Biochemist: The target is a bacterial lipocalin-like domain-containing protein.

Target sequence: MKRMTCISFASAIFLSALLAPSTALADEGTKESNTKPEKMLIGAWRLKAAKTPGSPSGIGTRLKLFTGTHWCVIQPDPDSGNIVFQHGGHYSFDGTVLSETIDFAGESTSSLIGRTFKHKLKISKDSLEQIDPDGVFNETWVREKAAKSK

Starting minibinder sequence: MSKFEELVELIEKLRHEQSPEFFEKILKELRKNLPELDKEEIKELIKVLSSIPVSSPFSGYYQKLYNVIVASYFDKRKKEDDKDDKDDKDDKKK

Structure prediction before any mutation:
């Protein structure tokens, strides 16, 4: 009966690879002017609008991160700042369909571990639309601005 | 009264009663009865739950209910997609 075991979230602190040799490549002139849709997803996104936002709604507070291989979502309680849920795993994105697998989760979403969810996305530089064929999970996300530009 | 209508009534009571015990009661009933519902009924449950204001201490309990219903919705959608889209990749034999 007790399949709802509390699973401790192991901190997956992604050390940014400071090992990328900037001296090995000419940064100017090697960057393509086109960014492939598959790579546009990389970064941080904040929920802007949702048809079914849940409780708490998550609009304005839910954060989603994509690294190129891994993803996570974090929902704070807007009043307390405590984490309501957090989970993540690995993903693939072909420019149209995002496939998210949940490899780890906090207690409130631990039952989702092992599941894969597929979403159709329309992505641009700073905007992301999730389109649900049944219209239930239509969402808009905006790219989170870099906070450390002081 | 159908299983769906019973679940709607139970969820609607959250407008007036929120406690760990009541949330766990609803969660138990959802796990028992969601497999018997169709996709449209599950979509309606999502709408009903989404309309209910959350009390800050119970945000985690709400999220557990929401996740169970949403997972069931995606399970039903996957079954439909697998039946329909699995054969779209077949070449026309003639």

Structural biologist: All the structures and binding effects we discuss are computed predictions, not laboratory measurements.

Biochemist: What does L49Y do in the binder?

Structural biologist: It ranks worse than the starting design, which remains the parent. L49, in helix 3, has no consistent contact with the target. The tyrosine variant cannot be placed on the target reliably, so contacts offer no explanation.

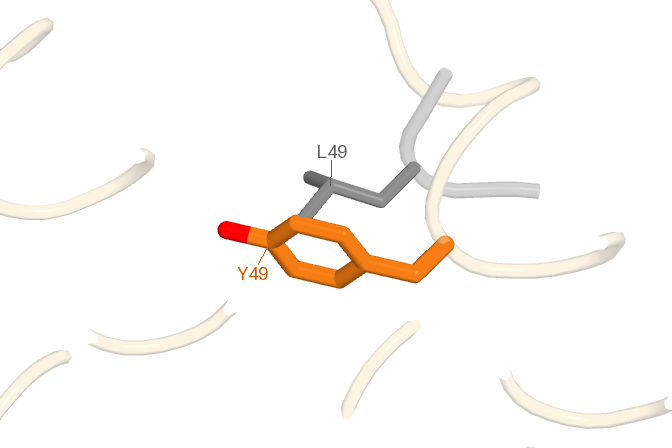
Binder substitution L49Y, with the old side chain gray and the new one orange; target residues, blue in close-ups, are too distant to appear here. Throughout, dashed lines are the polar contacts of just the one model drawn; the description keeps to bonds found in a majority of the models.

Biochemist: What about I46V, K47Y and F74Y together?

Structural biologist: They are predicted to improve binding, and this variant becomes the parent. In helix 3, I46 lies against target V136 and F137, whereas V46 meets target T52. K47 has no lasting partner, but Y47 rests on target T52 and V136. In helix 4, Y74 retains the phenylalanine's packing with target F117 and F137, though not H119. Binder R77 also gains a salt bridge to target D134, while binder K43 loses contact with that aspartate. The ring at 47 may help by covering nonpolar surface, but the substitutions' effects cannot be separated.

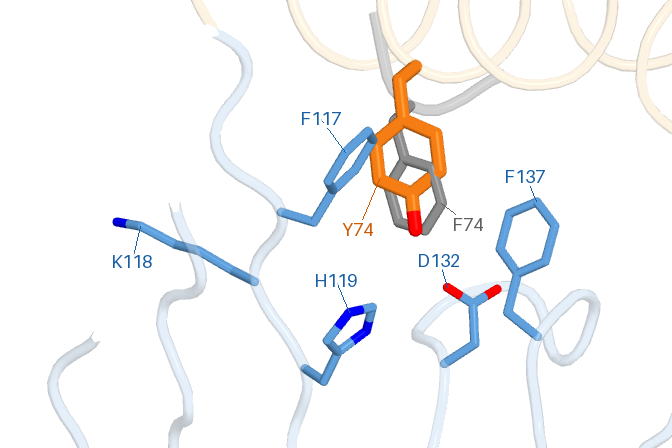
Binder substitution F74Y with target F117, K118, H119, D132 and F137.

Biochemist: How does D75W fare on that parent?

Structural biologist: It ranks far worse. D75, in helix 4, forms a salt bridge with target R115. Tryptophan can lie against the arginine but cannot complement its charge. The binder also shifts, and its Y47 leaves target V136. Both the lost charge and the added bulk may contribute.

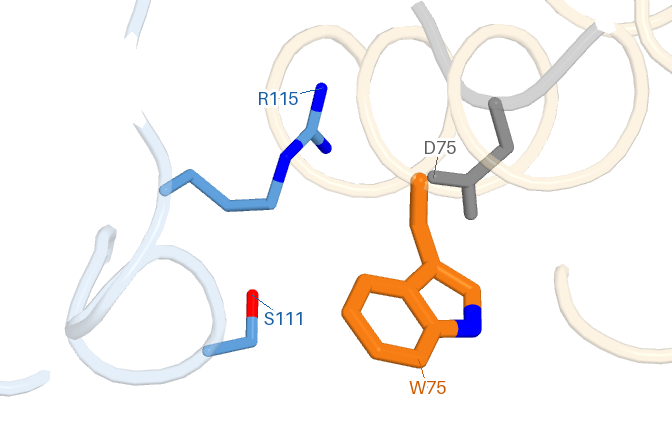
Binder substitution D75W beside target S111 and R115.

Biochemist: And the combination of I52F, Y62L and Y74F?

Structural biologist: The predicted effect is negative. Loop residue 52 goes from grazing target S55 to making a backbone hydrogen bond with it, and F74 still contacts target F117 and F137. In helix 4, however, L62 loses the tyrosine's packing against target G54 and S55, and binder Y66 loses its hydrogen bond to the backbone of target T52. Leucine may be too short to reach this target loop, though it is not tested alone.

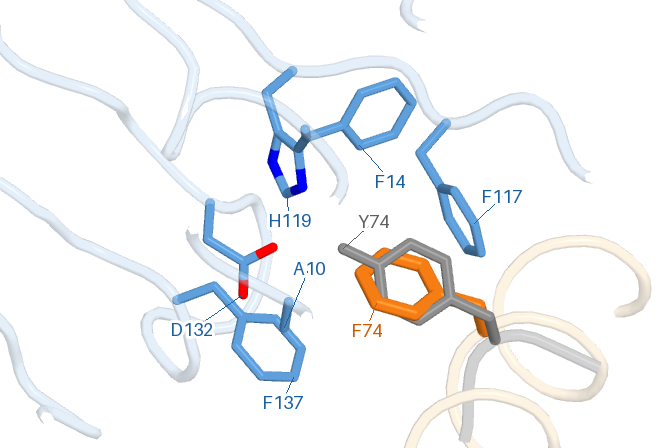
Binder substitution Y74F among target residues including F117, H119 and F137.

Biochemist: What happens with the charge reversal K43E?

Structural biologist: It ranks about the same, so the parent stays. Either side chain at this helix 3 position leans on target V136, suggesting that the contact depends on its carbon atoms more than its charge.

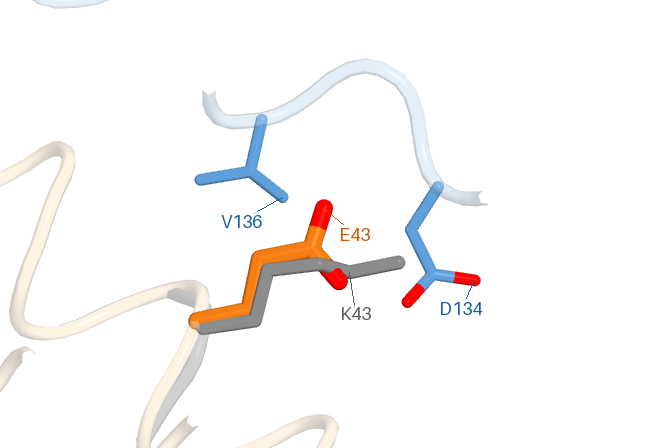
Binder substitution K43E near target D134 and V136.

Biochemist: And K64L?

Structural biologist: That is predicted to impair binding severely. K64, in helix 4, only brushes target E107 and S108. Leucine settles against S108, but the binder moves, and its V54 loses a backbone hydrogen bond to target S55. A flexible, positive side chain probably suits this polar, acidic patch better.

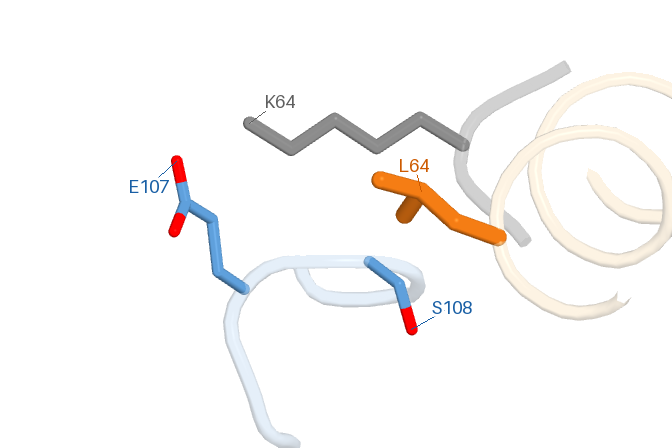
Binder substitution K64L next to target E107 and S108.

Biochemist: What does Y73L do?

Structural biologist: Its predicted effect is positive, and it is carried forward. Y73, in helix 4, hydrogen-bonds to target D134 and touches target V136 and F137. Leucine keeps only the F137 contact, so the gain is not obvious from the contacts. Perhaps a smaller nonpolar side chain fits more comfortably against that ring.

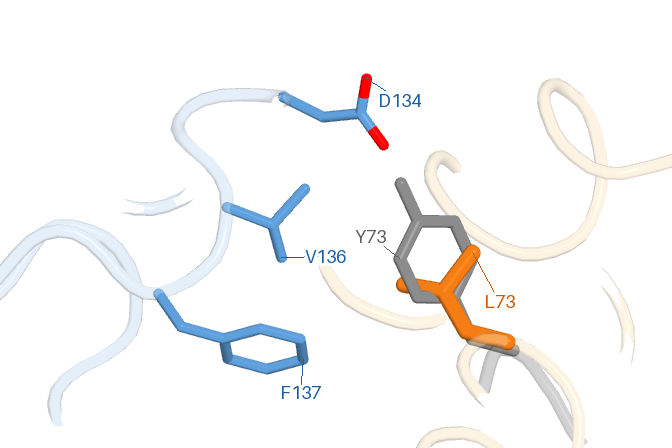
Binder substitution Y73L with target D134, V136 and F137.

Biochemist: How about Q63L, D75L and K92N?

Structural biologist: This variant ranks far worse than the new parent. In helix 4, Q63 sits against target F85, S108 and T109, while L63 meets target S57, Q75 and V84 as the binder repositions. L75 contacts target S111, L112 and R115 but gives up the salt bridge. Loop residue 92 has no stable target contact in either form. Losing the charge at 75 echoes D75W, although no single substitution can be blamed here.

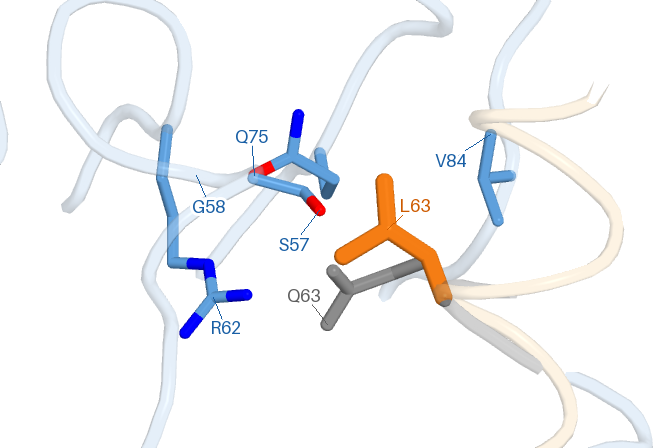
Binder substitution Q63L, with the old binder superimposed on the new pose, near target S57, G58, R62, Q75 and V84.

Biochemist: What is the effect of I52Q?

Structural biologist: It is predicted to impair binding. I52 makes a backbone hydrogen bond with target S55 in this parent, whereas glutamine scarcely reaches that serine. The pose changes, and binder V54 loses its packing there too. The branched isoleucine may help hold the binder's loop in shape.

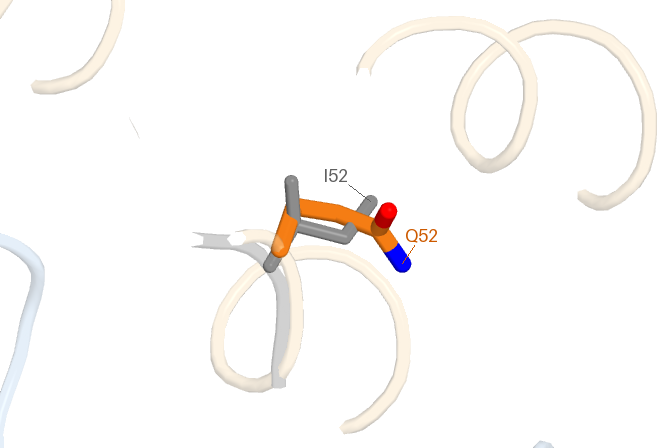
Binder substitution I52Q, with the old binder superimposed on the new pose and no target residue near enough to show.

Biochemist: And L49G?

Structural biologist: It ranks better and becomes the parent. Neither residue engages the target consistently, so the effect appears indirect. Binder V46 gains contact with target F137, and binder Q63 gains packing with target V84 and a hydrogen bond to the backbone of target S55. Some contacts disappear, including binder V54's backbone hydrogen bond to that serine. Since tyrosine here ranks worse, less bulk may let helices 3 and 4 settle more favorably, despite glycine's usual cost in a helix.

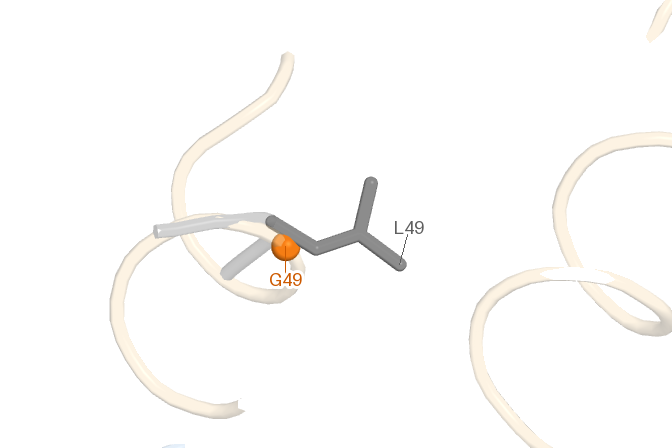
Binder substitution L49G, with no target residue close enough to draw.

Biochemist: How does S59R compare?

Structural biologist: The predicted effect is strongly negative. S59, in helix 4, just skims target V84. Arginine makes fuller contact, but binder V46 and S50 lose their packing with target T52, and binder I52 loses its backbone hydrogen bond to target S55. The long side chain may lever the binder away from that target loop.

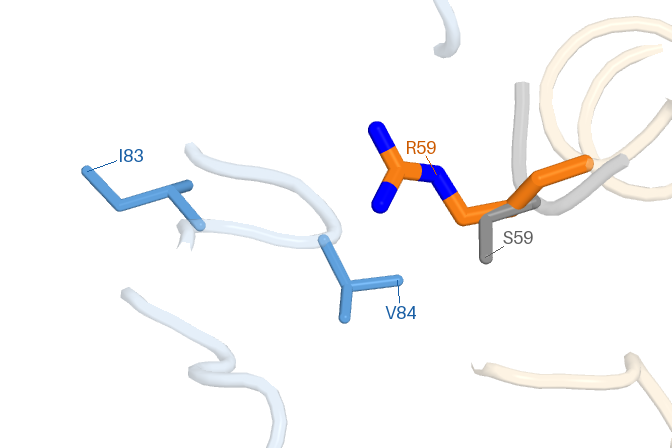
Binder substitution S59R beside target I83 and V84.

Biochemist: What if I52V, S59R and Y74V come together?

Structural biologist: The variant ranks far worse. V52 lacks the backbone hydrogen bond to target S55, and R59 again presses on target V84. In the parent, Y74 contacts target F117, H119 and F137 and hydrogen-bonds to the histidine; V74 instead meets target R115 and F117. Given its effect alone, S59R could be enough to explain the drop.

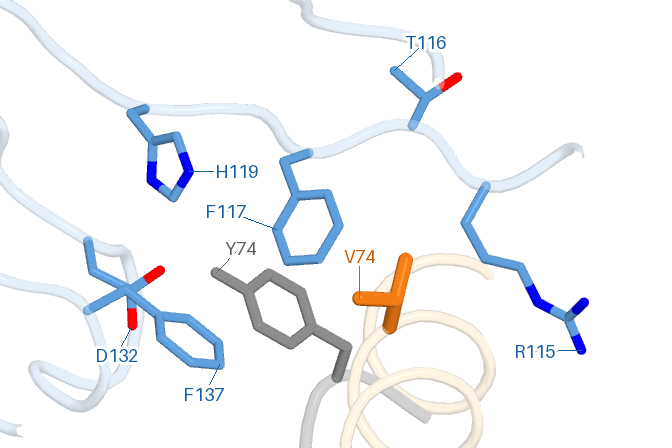
Binder substitution Y74V among target residues including R115, F117, H119 and F137.

Biochemist: What about Q18E, S51H and Y61T?

Structural biologist: Together they are predicted to impair binding greatly. They lie in a loop, helix 3 and helix 4, respectively, and none has a persistent target contact before or after. Yet binder Y47 leaves target V136, and binder S50 and Y62 lose hydrogen bonds to the backbone of target G54 and S55. The binder's own shape may change, but which substitution matters is unclear.

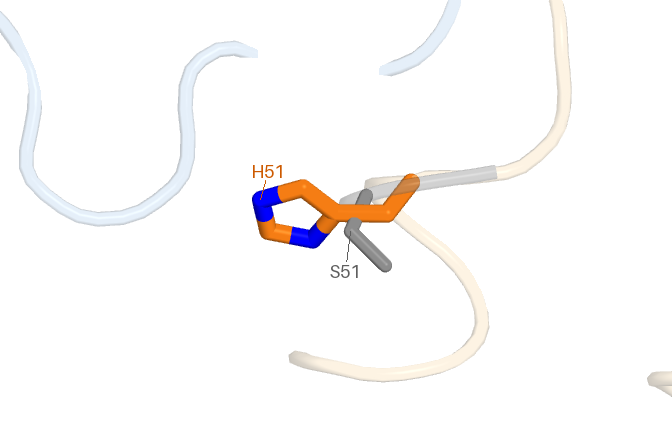
Binder substitution S51H, with no target residue within drawing distance.

Biochemist: And S19D?

Structural biologist: The predicted effect is about neutral, and the parent is kept. Neither serine nor aspartate at this loop position holds on to the target. A hydrogen bond appears between the backbones of binder K64 and target S108, without evident benefit.

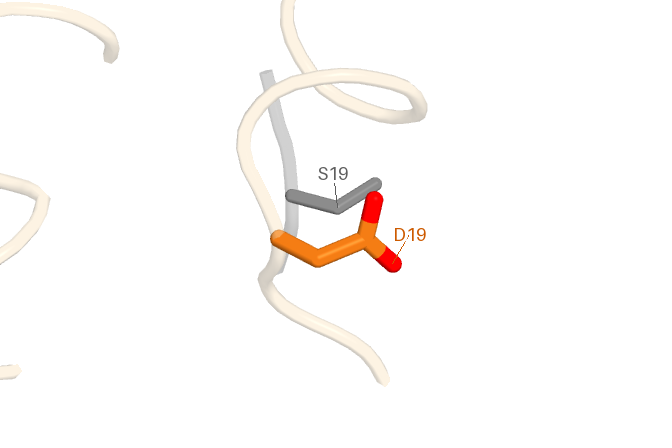
Binder substitution S19D, with no target residue near enough to appear.

Biochemist: What does Y74V do by itself?

Structural biologist: It ranks about level with the parent, so tyrosine stays. Valine gives up target H119 and F137 but keeps target F117 and adds target R115. Gains elsewhere, including binder V54's backbone hydrogen bond to target S55, may compensate. The ring thus seems dispensable, which further implicates S59R in the earlier combination.

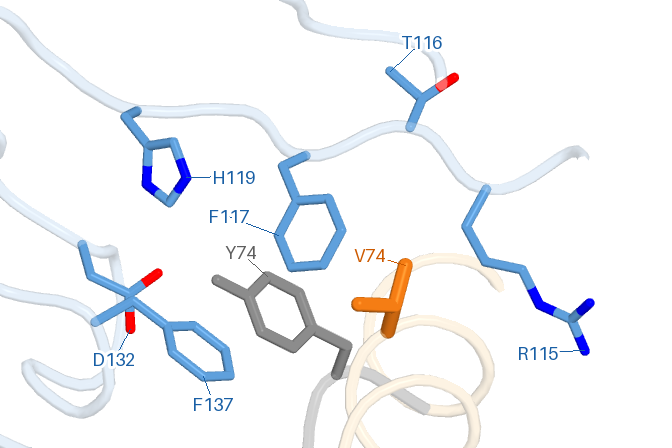
Binder substitution Y74V with target R115, T116, F117, H119, D132 and F137.

Biochemist: How does V70L fare?

Structural biologist: It ranks far worse. Both residues, in helix 4, rest on target F137. With leucine, hydrogen bonds rearrange: some form, but binder Q63 loses its bond to the backbone of target S55, and binder Y74 its bond to target H119. The space beside F137 may be too tight for the larger side chain.

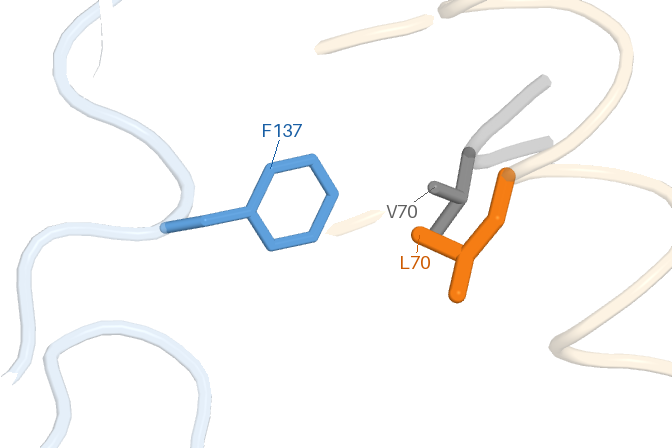
Binder substitution V70L against target F137.

Biochemist: Which design is best overall?

Structural biologist: The one carrying I46V, K47Y, L49G, Y73L and F74Y. It ranks far better than the start, and its interface is predicted with confidence.

Its sequence is: MSKFEELVELIEKLRHEQSPEFFEKILKELRKNLPELDKEEIKELVYVGSSIPVSSPFSGYYQKLYNVIVASLYDKRKKEDDKDDKDDKDDKKK

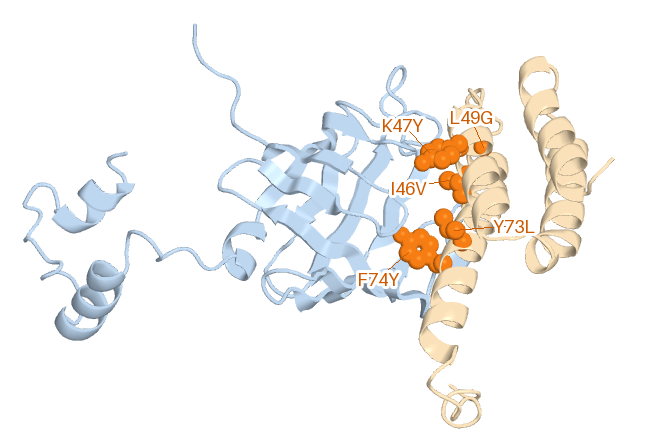
The final complex, with the target pale blue, the binder pale orange and side chains that differ from the start as orange spheres.

Biochemist: So what does this target want from a binder?

Structural biologist: The predictions favor compact nonpolar side chains around target F137, supplied by binder V46, V70 and L73, with binder Y47 covering target T52 and V136. At binder position 74, either tyrosine or valine serves against target F117. Complementary charges border this patch: binder D75 pairs with target R115, binder R77 with target D132 and D134, and binder K39 with target D134.

They also favor hydrogen bonds to the target loop at G54 and S55, made by binder S50, Y62, Q63 and the backbone of I52. Binder Q63 additionally rests on target V84, F85 and S108, and binder N67 on target L112.

Within the binder, the predictions favor keeping positions 49 and 59 small, isoleucine at 52 and lysine at 64. They argue against enlarging V70, replacing D75 with a hydrophobic residue, or assuming that a position without target contacts is free to change.